Designing a minibinder against a DUF1667 protein

Our target was a DUF1667 domain-containing protein from Chloroflexota, or possibly one domain of it. Its site combined strands bearing serine and threonine, a largely hydrophobic helical patch, and several positively charged side chains.

Here was the target sequence: MNTTLICIVCPVSCPCDVEWTQEDGVIKVENNQCKLAFEYVEGELFDPRRMLTTSVPVDGGNWPLVSVKTHVPIPKDQMLEAMKAIEGIRAEAPIKVGDVIVPDLLGTGSDLVATRNVTTV

And here was the starting binder, 67 residues long: SSDLDYFLYYYEKNVGHIKDKEDKEFAKMMLLHTVFLFVKNRGGPMSDEQFREFAEERAQNMKDALS

Predicted complex (target, then binder):
Amino acid sequence: MNTTLICIVCPVSCPCDVEWTQEDGVIKVENNQCKLAFEYVEGELFDPRRMLTTSVPVDGGNWPLVSVKTHVPIPKDQMLEAMKAIEGIRAEAPIKVGDVIVPDLLGTGSDLVATRNVTTV
Amino acid sequence: SSDLDYFLYYYEKNVGHIKDKEDKEFAKMMLLHTVFLFVKNRGGPMSDEQFREFAEERAQNMKDALS
């Protein structure tokens, strides 16, 4: 199988041409400028993961919402369920950047963490 | 109103370049969730400037998450 993937490991954003099979995995990667492209492409084909970012309502804060993200990427096929799990979550001020809002979201190994400070009113 | 138009402008600026259909749908869902929460909480203490800053932050976070 032949697939073109944009490698995002670095700002160069190489358009990698990838030869792969289900049995052998990644056979060949072309147009990459660094060795990290192979690992990136292998992950994207066989274990695609994405960062999730959204907002969570805040009680008692100077802002009504706090921006959050997963602290590491989560399996792409769990993104919809993750968004559903977050819908009922509320946070309380004060909040600091890096605070864990939801530990181990959906058992993925990724915490949902705050990406901004929210002070009390 | 101008608030929703402003948010949609930043959506198109930061998400419109996504080619992968599934990634684009996730970006839309994450944005709509934020828009829904904003509308539900609109009566809160958020100035026009705070709303603009928040909309820009959300657009940048989404771009970073899906780039």
């Amino acid at each position: 199988m032949n697939t073109t993937l944009i490698c995002i490991v670095c700002p160069v954003s190489c358009p990698c041409d990838v030869e792969w099979t289900q049995e052998d995995g990644v056979i060949k990667v072309e147009n990459n400028q660094c060795k990290l492209a192979f690992e990136y492409v292998e992950g994207e084909l066989f274990d695609p993961r994405r960062m999730l970012t959204t907002s969570v309502p805040v009680d008692g804060g100077n802002w009504p919402l706090v921006s959050v993200k997963t602290h590491v990427p989560i399996p792409k096929d769990q993104m919809l369920e993750a968004m559903k799990a977050i819908e009922g979550i509320r946070a309380e001020a004060p909040i600091k950047v890096g605070d864990v809002i939801v530990p181990d979201l959906l058992g993925t190994g990724s915490d949902l963490v705050a990406t901004r400070n929210v002070t009390t009113v | 109103s101008s608030d929703l138009d402003y948010f949609l402008y930043y959506y198109e600026k930061n998400v419109g370049h996504i080619k992968d259909k599934e990634d684009k749908e996730f970006a839309k869902m994450m944005l709509l969730h934020t828009v829904f929460l904003f509308v539900k909480n609109r009566g809160g203490p958020m100035s026009d400037e705070q709303f603009r800053e928040f909309a820009e932050e959300r657009a940048q976070n989404m771009k970073d998450a899906l780039s």

Every structure and binding effect you will meet was inferred by computation, and none was measured.

At the start, the binder's second helix ran from the target's Lys76, past Met79 and Met83, to Ser55 and Pro57. Its third helix faced the target's Thr53, Trp63, Leu65 and Arg116. Each design introduced mutations into the binder, working from the best design so far.

1. We began with methionine 30 to isoleucine, phenylalanine 38 to glutamine and glutamate 57 to phenylalanine. By the model's reckoning, this was a weaker binder than the start. Met30 had nestled against the target's Leu52, Thr53, Met79 and Met83, Phe38 had grazed its Leu65, and Glu57 had formed a salt bridge with its Arg116. The variant could not be placed reliably, and we could not blame any one mutation.

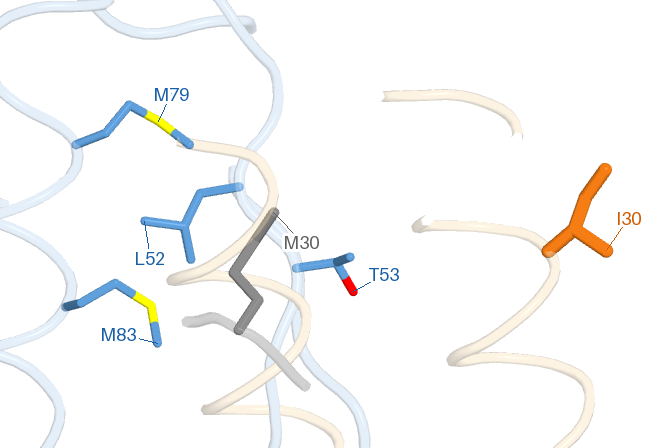
Methionine 30 to isoleucine is overlaid on the earlier pose, with the old side chain gray, the new one orange, and target Leu52, Thr53, Met79 and Met83 blue. Throughout, dashed lines are the polar contacts of just the one model drawn; a bond that most other predictions lack is treated as absent in the text.

2. Next came glutamate 57 to isoleucine with alanine 65 to lysine, which looked like a worse binder than the start in the prediction. Its placement was uncertain. Losing the charge opposite target Arg116 may have hurt, as may putting a long, charged side chain where alanine had met target Met51.

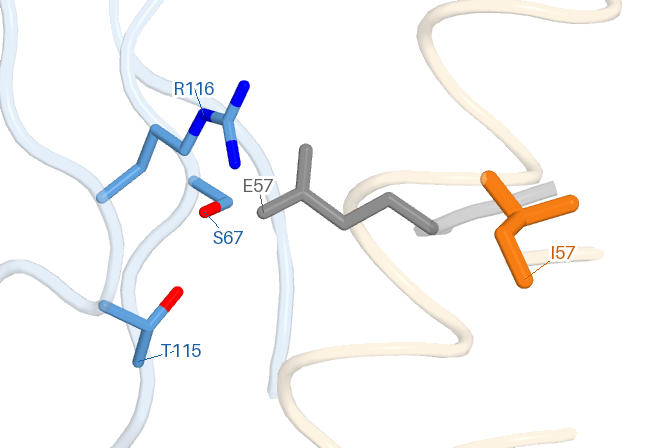
Glutamate 57 to isoleucine is shown with target Ser67, Thr115 and Arg116.

3. Following phenylalanine 36 to tyrosine, the modelled complex was less stable than the starting one. This second-helix residue had made no lasting contact with the target, and the variant had no dependable pose, so contacts did not explain the result.

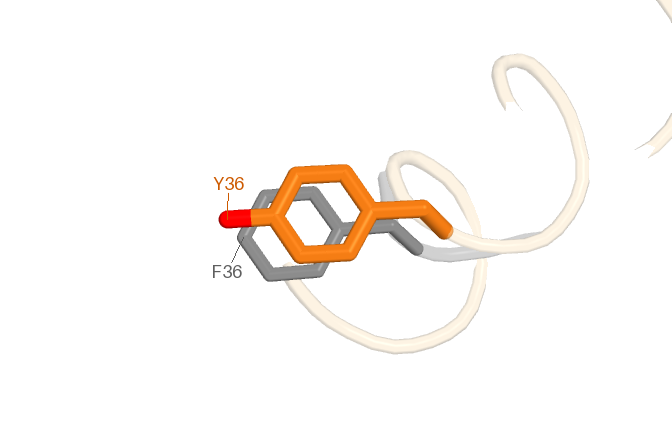
Phenylalanine 36 to tyrosine is shown, with no target residue near enough to draw.

4. With asparagine 61 to histidine in place, predicted binding was weaker than for the start. Asn61, on the third helix, had rested against target Thr53. Perhaps a ring was too bulky there, though we had no trustworthy pose to check.

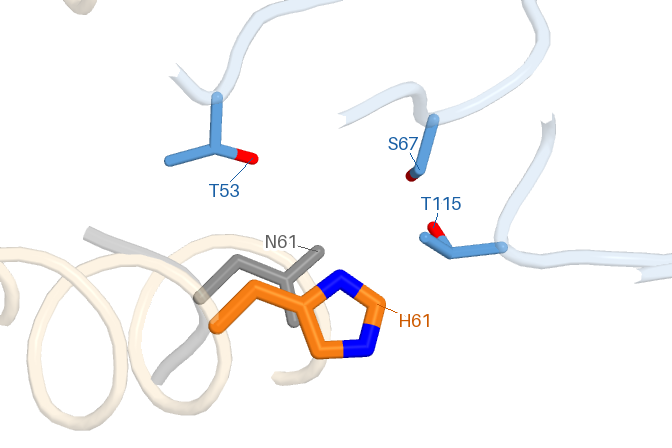
Asparagine 61 to histidine is shown with target Thr53, Ser67 and Thr115.

5. Given serine 67 to valine at its very end, the binder was expected to bind much as before. The valine only brushed target Ile8, while the binder's His33 traded its hydrogen bond to target Thr54 for packing. The start remained the best design so far.

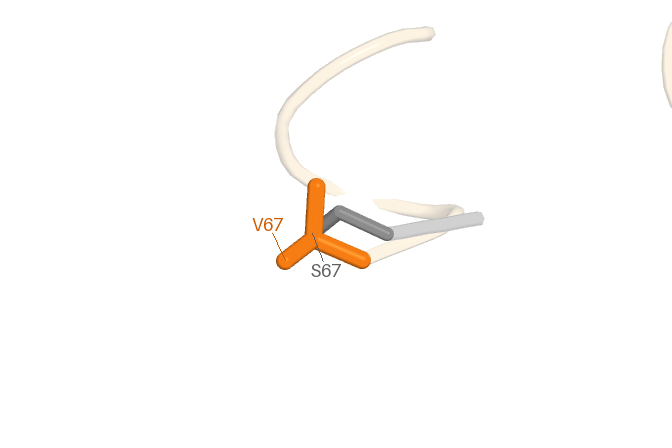
The binder's serine 67 to valine is shown, with no target residue near enough to draw.

6. Phenylalanine 26 to valine, methionine 30 to valine and alanine 65 to leucine made, by the model's reckoning, a weaker binder than the start. Phe26 and Met30 had together covered the target's Lys76, Met79 and Met83. No clear pose emerged, but short valines may have left that patch exposed, or leucine may have crowded target Met51.

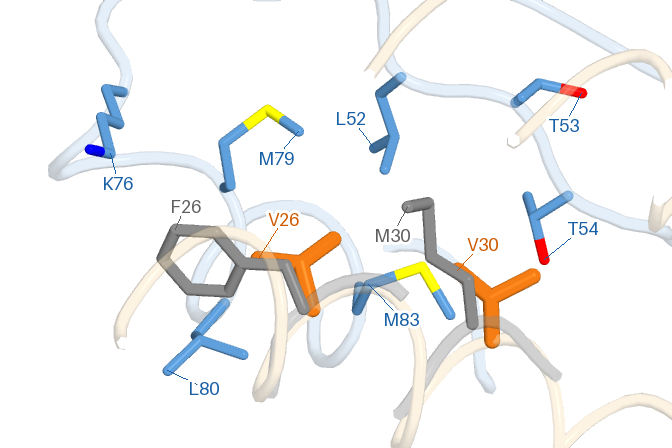
Methionine 30 to valine and phenylalanine 26 to valine appear with target residues including Leu52, Lys76, Met79 and Met83.

7. The threonine 34 to leucine variant looked, computationally, like a worse binder than the start. Thr34, on the second helix, had hydrogen-bonded to target Ser55. Leucine's side chain cannot do that, which offered a plausible reason, although the new arrangement was unresolved.

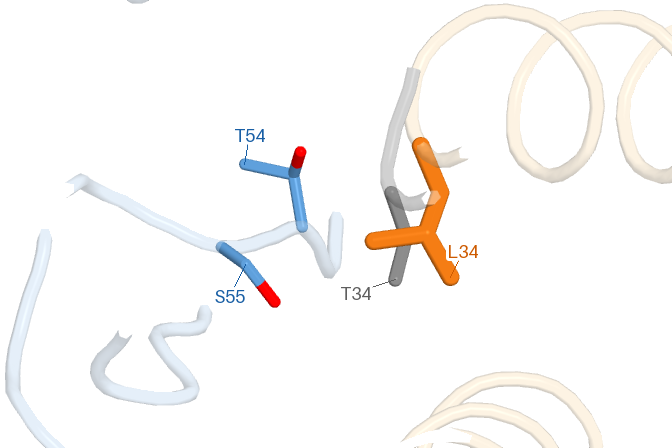
Threonine 34 to leucine is shown with target Thr54 and Ser55.

8. Following phenylalanine 54 to alanine and glutamate 57 to aspartate, the computed complex was less stable than the starting one. Alanine removed the ring that had lain against target Leu65, and aspartate kept its charge but had less reach toward target Arg116. Either could have mattered, and the model settled on no convincing pose.

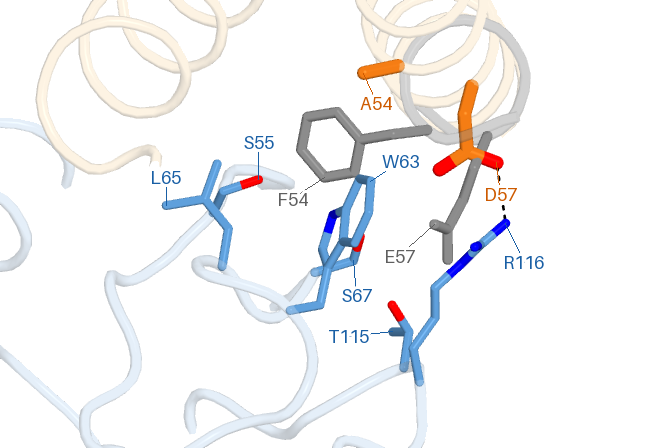
Glutamate 57 to aspartate and phenylalanine 54 to alanine appear with target residues including Trp63, Leu65 and Arg116.

9. With glutamate 57 to tyrosine, arginine 58 to lysine and methionine 62 to asparagine in place, predicted binding was weaker than for the start. Arg58 had hydrogen-bonded to the target's Thr53 and Ser67, a network that lysine might struggle to reproduce. But the acid facing target Arg116 was also gone, as was the methionine skimming target Thr53. The new contacts could not be established.

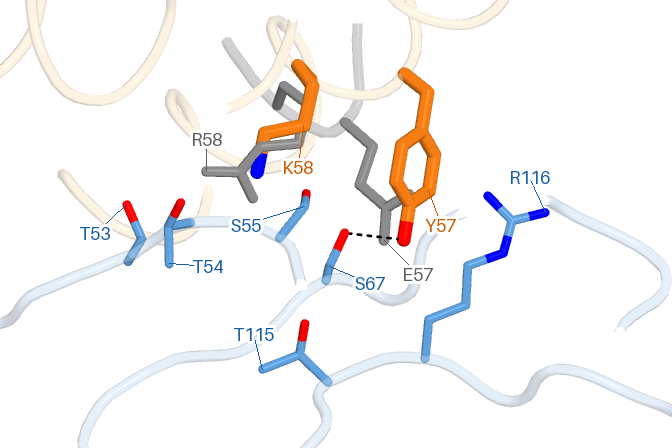
Arginine 58 to lysine and glutamate 57 to tyrosine appear with target residues including Thr53, Ser67 and Arg116.

10. Given threonine 34 to aspartate, the binder was predicted to bind far better than the start. Asp34 kept a hydrogen bond to target Ser55, and the binder's Arg58 gained one to that same serine. The binder's Asn41 now leaned on target Pro64, although its Met30 lost contact with target Met79. Recall the leucine here: this spot seemed to favor a polar group, with a carboxylate perhaps accepting hydrogen bonds better than a hydroxyl. This became the best design so far, and Asp34 was carried forward.

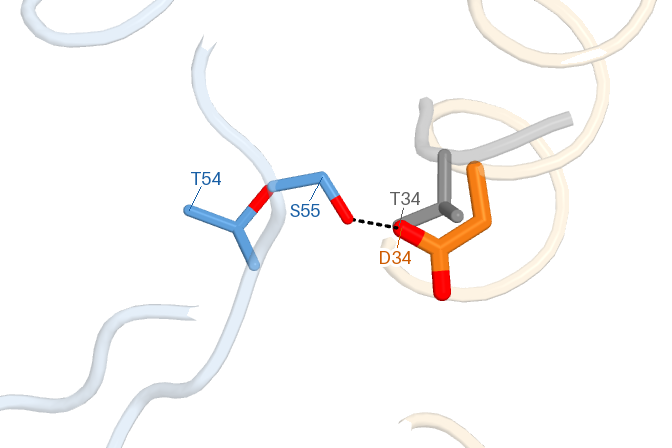
Threonine 34 to aspartate is shown with target Thr54 and Ser55.

11. Leucine 37 to isoleucine gave, by the model's reckoning, a weaker binder than the best design so far. On the second helix, leucine had packed against the target's Ser55 and Leu65, whereas isoleucine, branching nearer the backbone, kept only Leu65. The binder also lost Asp20's salt bridge to target Lys76 and Asn41's packing against target Pro64. Gains at the target's Trp63, Thr115 and Arg116 apparently did not compensate.

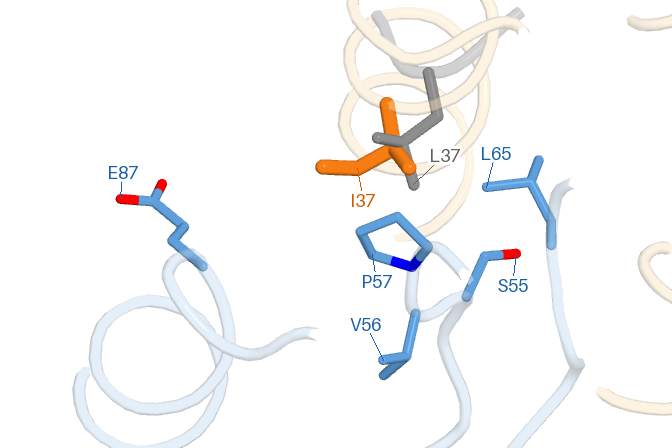
Leucine 37 to isoleucine appears with target residues including Ser55, Pro57 and Leu65.

12. Phenylalanine 36 to tyrosine, now alongside Asp34, looked neither better nor worse in the model than the best design so far. Neither ring engaged the target consistently, and the mutation was not kept.

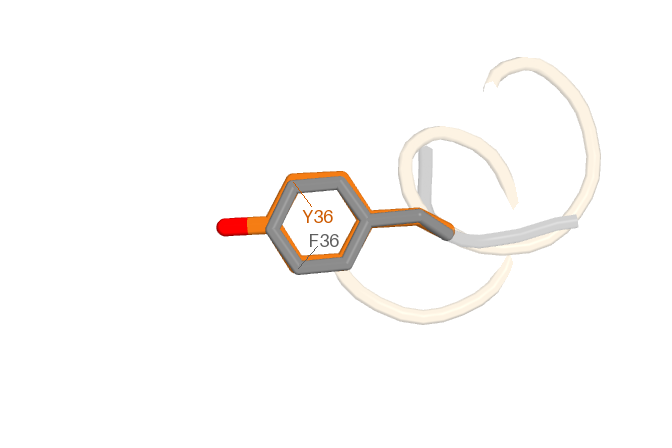
Phenylalanine 36 to tyrosine is shown, with no target residue within drawing range.

13. Following glutamate 22 to aspartate and proline 45 to glutamate, the predicted complex was more stable than with the best design so far. Asp22 preserved the salt bridge to target Lys76, while Glu45, in a loop, found no steady partner. Elsewhere, the binder's Glu53 gained packing against target Trp63 and a salt bridge to target Arg116, and its Asp23 lost one to target Lys76. The benefit may have been indirect, and we could credit neither mutation alone. Both were carried forward.

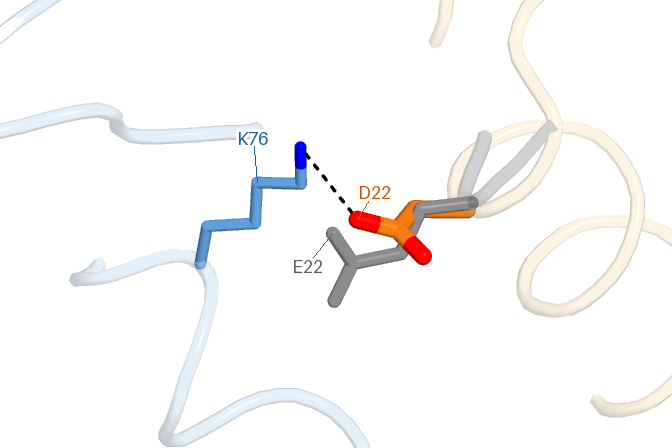
Glutamate 22 to aspartate is shown with target Lys76.

14. With asparagine 41 to threonine and arginine 58 to glutamate in place, computed binding was far weaker than for the best design so far. Asn41 had only grazed the target from a loop, but Arg58 had hydrogen-bonded to the target's Thr53, Ser55 and Ser67. Replacing that positive donor with a negative acceptor was the likelier cause, though it was not tested alone and no reliable pose was found.

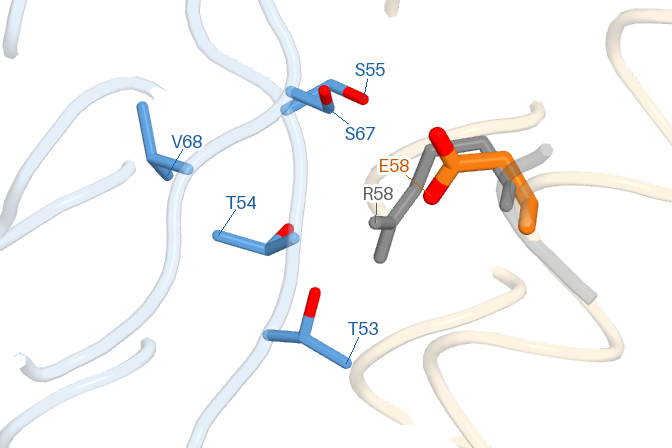
Arginine 58 to glutamate appears with target residues including Thr53, Ser55 and Ser67.

15. Given phenylalanine 36 to tyrosine, asparagine 41 to threonine and methionine 62 to isoleucine, the binder was expected to bind better than the best design so far. Locally, little changed: Tyr36 had no steady contact, Thr41 brushed the target's Pro57 and Leu65, and Ile62 packed against target Thr53 as methionine had. The third helix may have settled differently, since its Glu57 gained a hydrogen bond to target Ser67 and its Ala65 met target Thr53, while its Arg58 released that threonine's backbone. All three mutations were kept, with their separate contributions unknown.

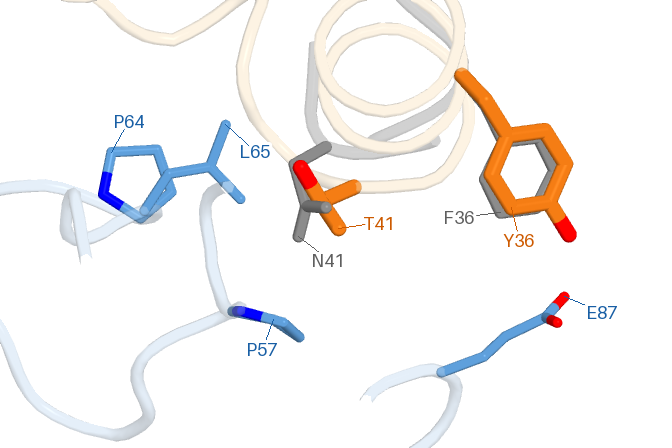
Asparagine 41 to threonine and phenylalanine 36 to tyrosine are shown with target Pro57, Pro64, Leu65 and Glu87.

16. Leucine 37 to isoleucine returned and was, by the model's reckoning, about as good as the best design so far. Packing against the target's Ser55, Pro57 and Leu65 faded to light touches. Perhaps in compensation, the binder's Thr41 settled onto target Pro57 and its Met46 onto target Leu65. Leucine stayed.

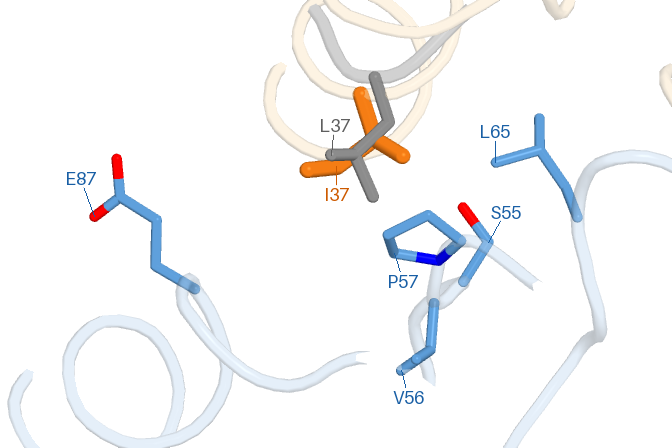
Leucine 37 to isoleucine is shown with target Ser55, Val56, Pro57, Leu65 and Glu87.

So the best overall was design 15, predicted to bind far better than the start, with a confidently modelled interface. Its new residues were Asp22, Asp34, Tyr36, Thr41, Glu45 and Ile62.

Here was its sequence: SSDLDYFLYYYEKNVGHIKDKDDKEFAKMMLLHDVYLFVKTRGGEMSDEQFREFAEERAQNIKDALS

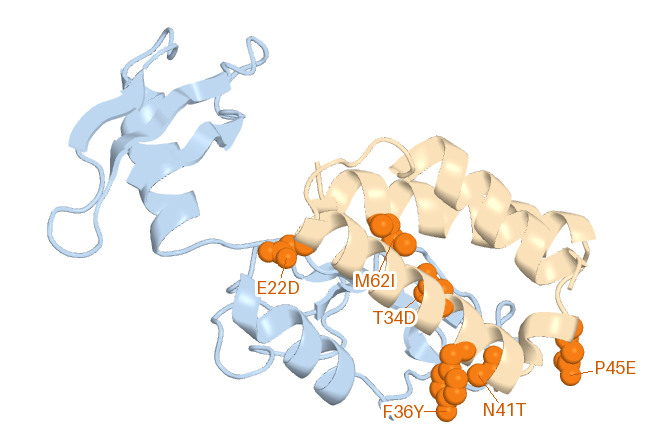
The whole final complex is shown with the target pale blue, the binder pale orange, and side chains that differ from the start as orange spheres.

What, then, did this target want? Along its strands, the predictions favored hydrogen-bonding partners, above all aspartate at binder position 34 facing target Ser55, together with arginine at 58 reaching the target's Thr53, Thr54 and Ser67, and asparagine over histidine at 61. Around these, the favored design kept large hydrophobic side chains: Phe26, Met29 and Met30 on the target's helical patch, and Leu37 and Phe54 against target Leu65. Its acids met the target's bases, Asp22 with Lys76, Asp23 with Arg50, and Glu53 and Glu57 with Arg116.

As for what to avoid, the predictions went against leucine at binder position 34 and found no gain from isoleucine at 37. They also disfavored designs that replaced the binder's Met30, Glu57 or Arg58, or shrank its Phe26 or Phe54, although those mutations always came with others.